The target is Enolase-phosphatase E1 from Rhabditida.

Target sequence: MKVRLNSQQSFWTVSVEPDWSDVFLDVSYSSKSSFWSFAAGKQVGIHPNVYPDVFPVLQKLHSSGTPIYIYSSGSVQAQKLLFKYSLTGDITTILSGYFDTNIGYKQDSTSYEKIAVSIKKDPAKILFLTDVEKEAYAAKAAGFQCKLVLREGNAPLTEQALKDFKTICNFKELL

Starting binder sequence: NKEERKRELREDLEEVKDLIMDSYKEKVAELVKNGDLEEAKRYKERMFRVRPETKKDIEEDLDRI

All structures and effects described here come from computational predictions assessed at the binding interface, not from measurements.

Under the replacement of L to Q at position 9, the predicted affinity of this binder moves downward. L9, on the binder's first helix, rests against the target's helical Q77, and the variant cannot be placed on the target with confidence. Glutamine is similar in size but polar, so the leucine's greasy surface probably matters.

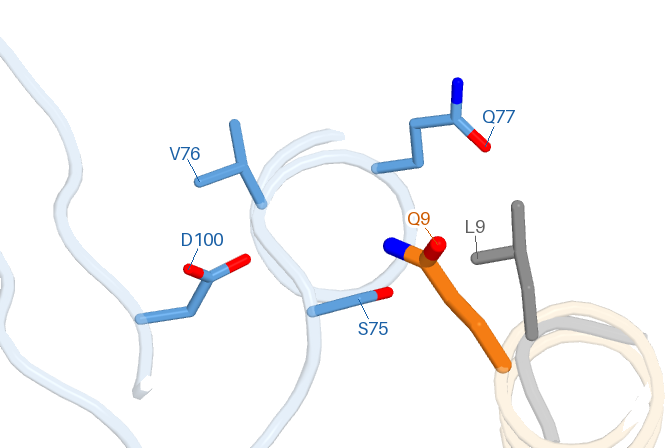
L to Q at position 9, overlaid on the parent's pose near target S75, V76 and Q77, with the old side chain gray, the new one orange and target residues blue. Dashes in these pictures mark polar contacts in a single prediction; a bond that most other predictions lack is treated as absent in the text.

Incorporating L to W at position 13 is expected to reduce affinity. One helical turn further along, L13 lies against target Q77 and A78. No reliable pose emerges with tryptophan, whose broad, rigid ring may fit this spot less well than leucine does.

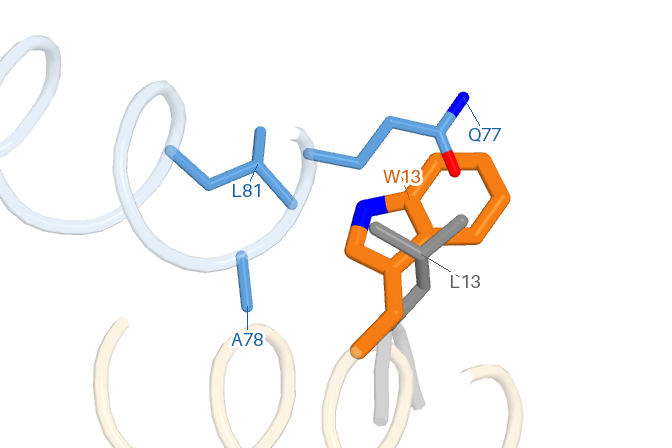
L to W at position 13, with target Q77, A78 and L81.

The modelled affinity conferred by K to F at position 27 trails that of the parent sequence, meaning the best design so far. The lysine's aliphatic stem touches L87 in a target loop. Phenylalanine looks like a reasonable partner for leucine, but the variant's placement is uncertain, and the contacts do not explain the loss.

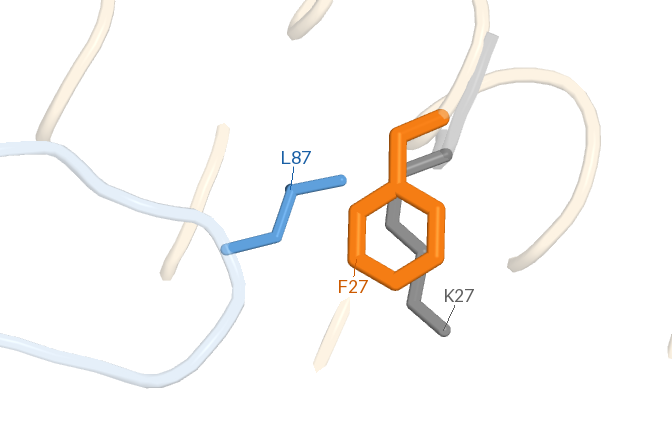
K to F at position 27, overlaid on the parent's pose beside target L87.

Making S to R at position 23 together with Y to H at position 24 seems to hurt predicted binding. Binder S23 only grazes target I46, P48 and L87, whereas Y24 hydrogen-bonds to the backbone of target Y85 and leans on Y85 and L87. Y24 has more to lose, but this poorly placed double variant cannot apportion the blame.

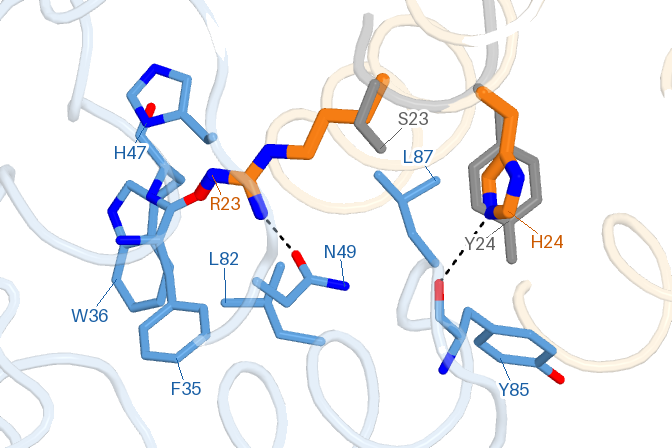
S to R at position 23 and Y to H at position 24, with target W36, H47, Y85 and L87.

With D to H at position 12 and Y to M at position 24, computed affinity is greatly decreased relative to the parent sequence. Binder D12 skims target G74, S75 and A78. Methionine keeps position 24 hydrophobic but has neither the ring nor the hydroxyl of tyrosine. That may contribute, although the pose is unresolved and either replacement could be responsible.

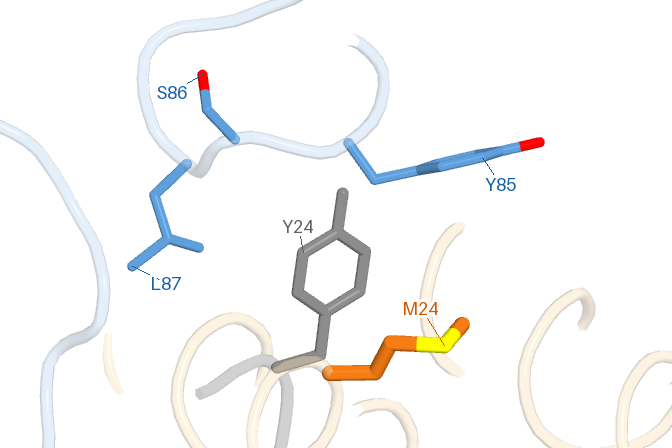
Y to M at position 24, overlaid on the parent's pose near target Y85, S86 and L87.

Under the variant combining L to M at position 19 and Y to R at position 24, interaction with the target is predicted to be strongly disfavoured. Binder L19 normally sits against target W36 and P48. Methionine is more flexible, and arginine brings a charge beside the target's nonpolar L87. Both are plausible costs, and no dependable pose separates them.

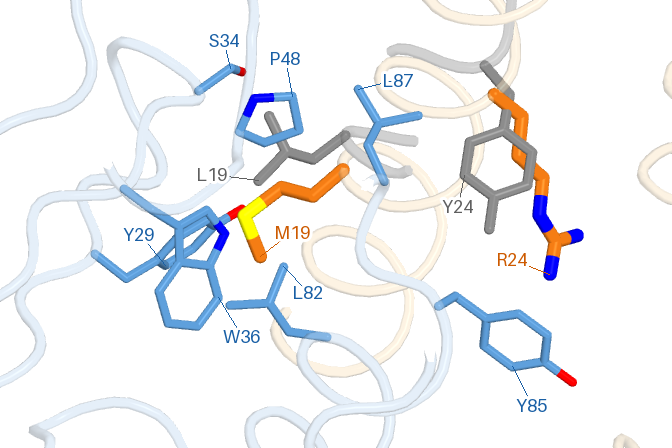
L to M at position 19 and Y to R at position 24, overlaid on the parent's pose near target W36, P48, Y85 and L87.

Under Y to H at position 24 alone, predicted affinity moves downward. The pose is again uncertain, and this replacement is enough to account for the earlier loss alongside R23. Histidine, like methionine and arginine, probably cannot reproduce the way tyrosine covers target L87 while reaching the Y85 backbone.

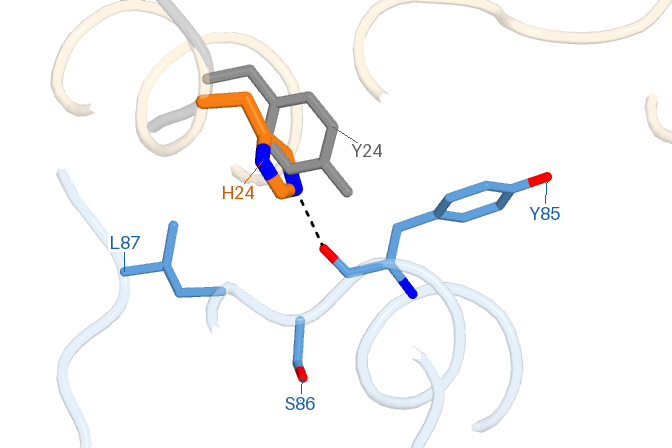
Y to H at position 24, with target Y85, S86 and L87.

Incorporating E to G at position 15 and K to L at position 17 is predicted to boost affinity greatly, and this variant becomes the parent sequence. Binder E15 presses on target S31, which glycine only brushes, while L17 keeps the lysine's contact with target L81. On the binder's second helix, E53 gains a hydrogen bond to target Y85 and T54 settles against L81 and Y85, though binder Y24 no longer packs against Y85. Less bulk at 15 may let the binder reseat, and leucine may suit L81 better than lysine, but neither replacement is tested alone.

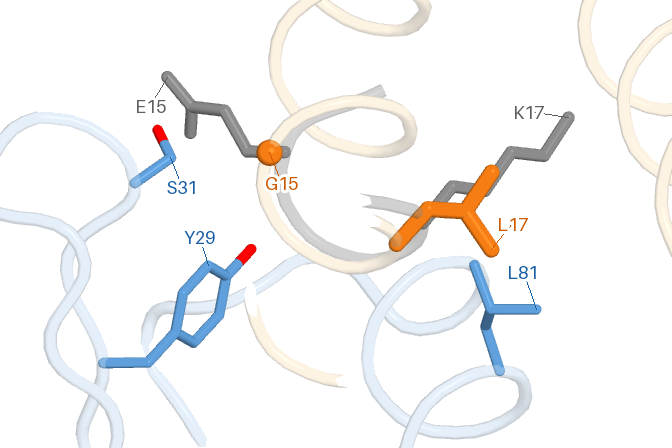
E to G at position 15 and K to L at position 17, with target Y29, S31 and L81.

The computed affinity conferred by Y to W at position 43 exceeds that of the parent sequence, so the tryptophan is carried forward. Both rings reach target L87 from the second helix, and the larger indole may cover it better. Elsewhere, binder D57 gains a salt bridge to target K84 and a hydrogen bond to Y85, and E53 trades its hydrogen bond to Y85 for packing. Binder L17 and T54 come away from L81, so some of the gain may reflect a shift of the whole interface.

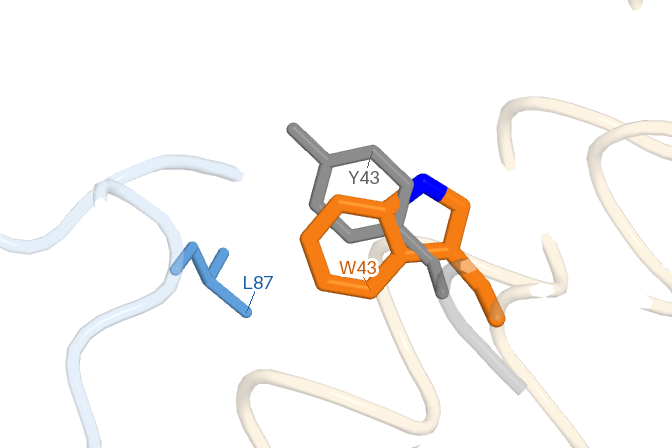
Y to W at position 43, with target L87.

Pairing S to R at position 23 with K to A at position 25 seems to matter little for predicted binding, and the parent sequence stays. Binder S23 now lies against target L87, whereas arginine stretches to W36 and P48 and hydrogen-bonds to the P48 backbone, apparently an even exchange. Neither lysine nor alanine at 25 engages the target consistently.

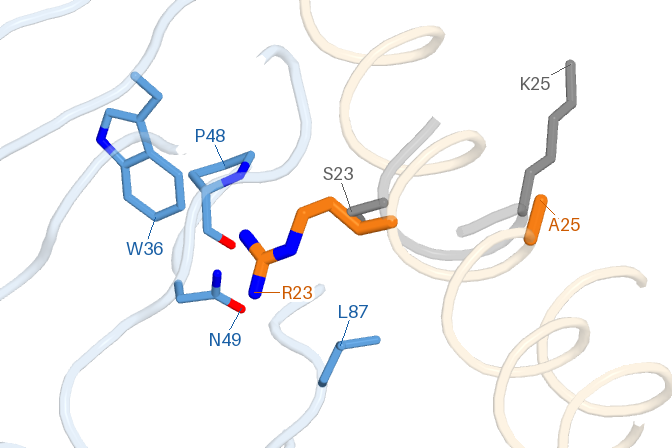
S to R at position 23 and K to A at position 25, with target W36, P48, N49 and L87.

With S to R at position 23 and T to L at position 54, modelled affinity roughly matches the parent sequence. The arginine again swaps target L87 for W36, and the leucine adds target L81 to the threonine's contact with Y85. These contacts bring no clear benefit, and neither replacement is kept.

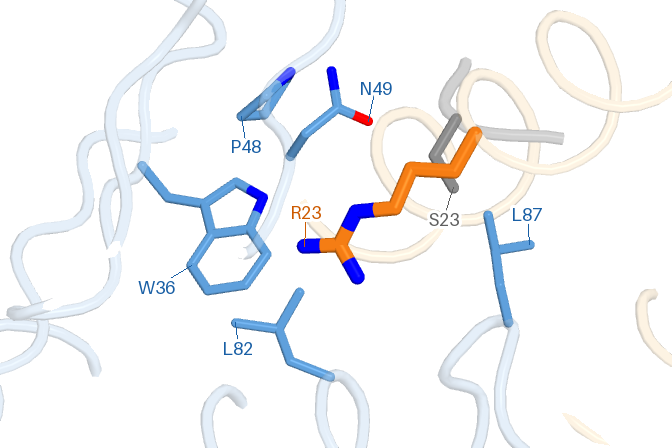
S to R at position 23, with target W36, P48 and L87.

Under the variant with L to A at position 13 and I to P at position 20, the modelled interaction is heavily disfavoured. Binder L13 covers target Q77, A78 and L81, and I20 meets L81 and Y85. Alanine removes much of a hydrophobic side chain, and proline tends to kink a helix. Either could explain why no convincing pose is found.

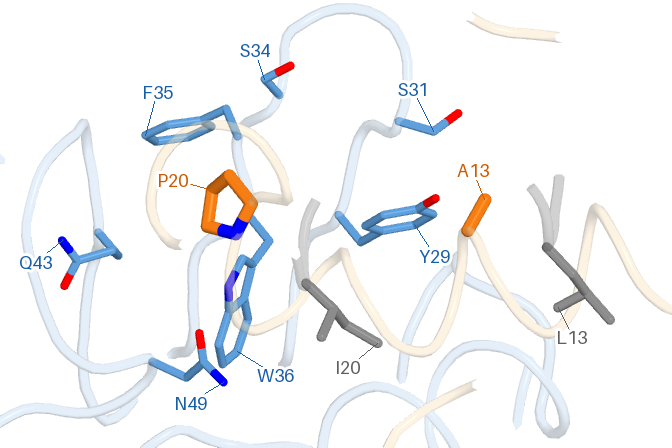
L to A at position 13 and I to P at position 20, overlaid on the parent's pose, with target Y29, S31, F35 and W36.

Under V to W at position 50 and E to W at position 53, predicted affinity moves sharply downward. Both original side chains touch target Y85. W50 still does, but W53 finds no lasting partner, and binder D57 loses its hold on target K84 and Y85. The added bulk may push the second helix out of place, though the responsible ring cannot be singled out.

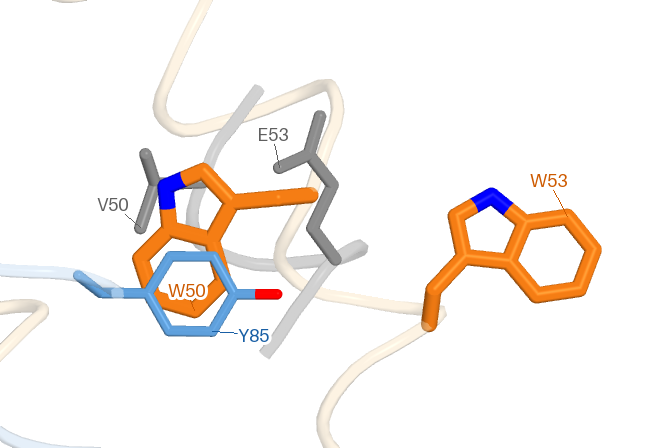
V to W at position 50 and E to W at position 53, with target Y85.

Incorporating D to K at position 57 is expected to reduce affinity. The aspartate pairs with target K84 and both hydrogen-bonds to and packs against Y85, while lysine makes no stable contact. Binder E53 and T54 also leave Y85, and D61 leaves target Q77. New contacts from binder Y24 to Y85 and T54 to L81 do not compensate. Repulsion from K84 is a likely cause.

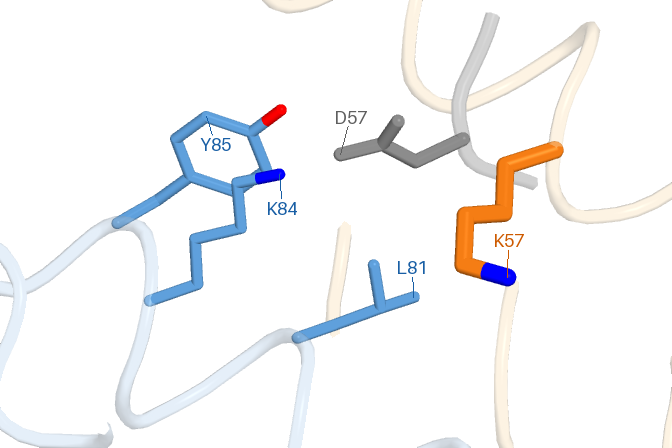
D to K at position 57, with target L81, K84 and Y85.

The predicted affinity conferred by T to L at position 54 alone about equals that of the parent sequence, which is retained. Leucine again spans target L81 and Y85, and binder D22 picks up target I46. The position seems to accept a larger hydrophobic group without rewarding it.

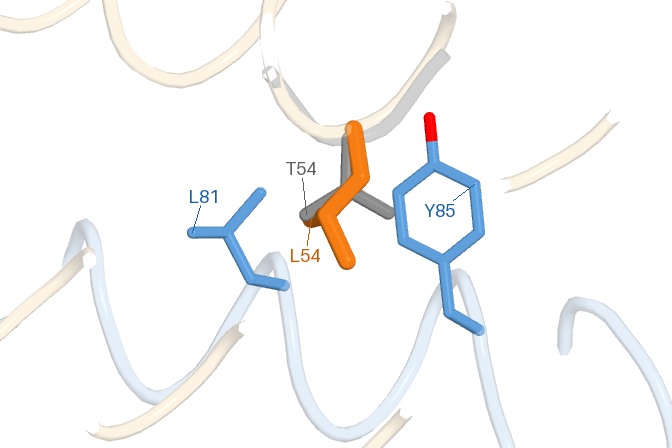
T to L at position 54, with target L81 and Y85.

Replacing E to G at position 26 seems to make little difference to computed binding, and is not kept. The glutamate only skirts the target loop at G45 and H47, as glycine does at I46 and H47. Binder D12, L17 and S23 gain contacts with the target's S75 backbone, L81 and P48, respectively. Meanwhile binder L13 leaves L81, E53 leaves Y85, and D57 loses its salt bridge to K84, so that bridge appears dispensable when other contacts compensate.

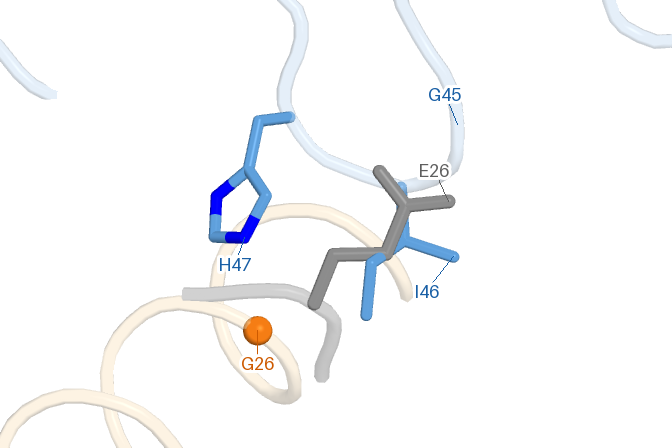
E to G at position 26, with target G45, I46 and H47.

With L to Q at position 13, predicted affinity is greatly decreased relative to the parent sequence. Glutamine still reaches target Q77 and L81 but loses A78, and binder I20 slips off L81. A hydrogen bond from binder D12 to the target's S75 backbone and a contact from S23 to P48 do not rescue it. Taken with the tryptophan result, this suggests that the site needs both leucine's moderate size and its nonpolar character.

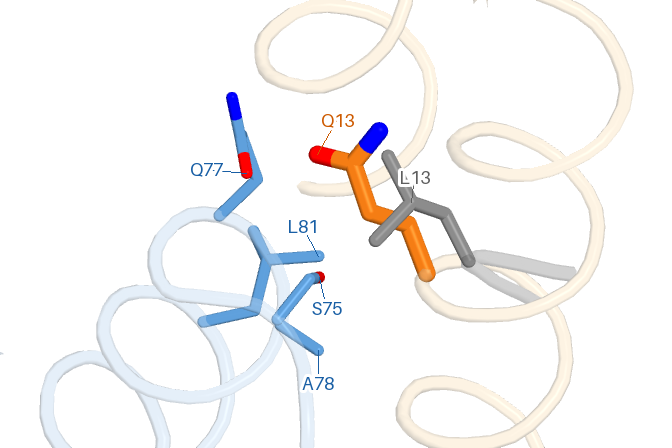
L to Q at position 13, with target S75, Q77, A78 and L81.

The best design overall carries E to G at position 15, K to L at position 17 and Y to W at position 43. It has a confidently modelled interface and is predicted to bind far better than the starting binder.

Final binder sequence: NKEERKRELREDLEGVLDLIMDSYKEKVAELVKNGDLEEAKRWKERMFRVRPETKKDIEEDLDRI

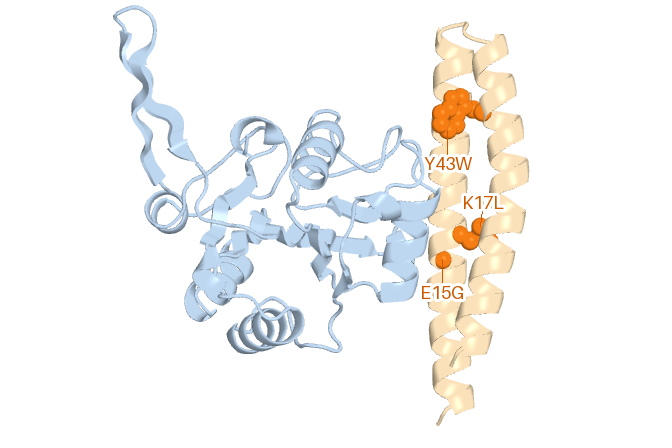
The whole final complex, with the target pale blue, the binder pale orange and side chains that differ from the start as orange spheres.

For this target, the predictions favour a hydrophobic stripe of binder L9, L13, V16 and I20 along the target helix bearing Q77, A78, L81, L82 and Y85, with binder L19 against target S34, F35 and W36. They favour aromatic side chains beside target L87, namely tyrosine at 24, which also hydrogen-bonds to the Y85 backbone, and tryptophan at 43. On the second helix, binder V50, E53 and T54 gather around target Y85, and an acidic residue suits position 57, next to target K84. Glycine at 15 and leucine at 17 are favoured as a pair, while positions 23, 25, 26 and 54 tolerate the replacements tried.

The predictions argue against glutamine at binder position 9 or 13, tryptophan at 13, phenylalanine at 27, lysine at 57 and giving up the tyrosine at 24. They also disfavour paired tryptophans at 50 and 53, and alanine at 13 combined with proline at 20.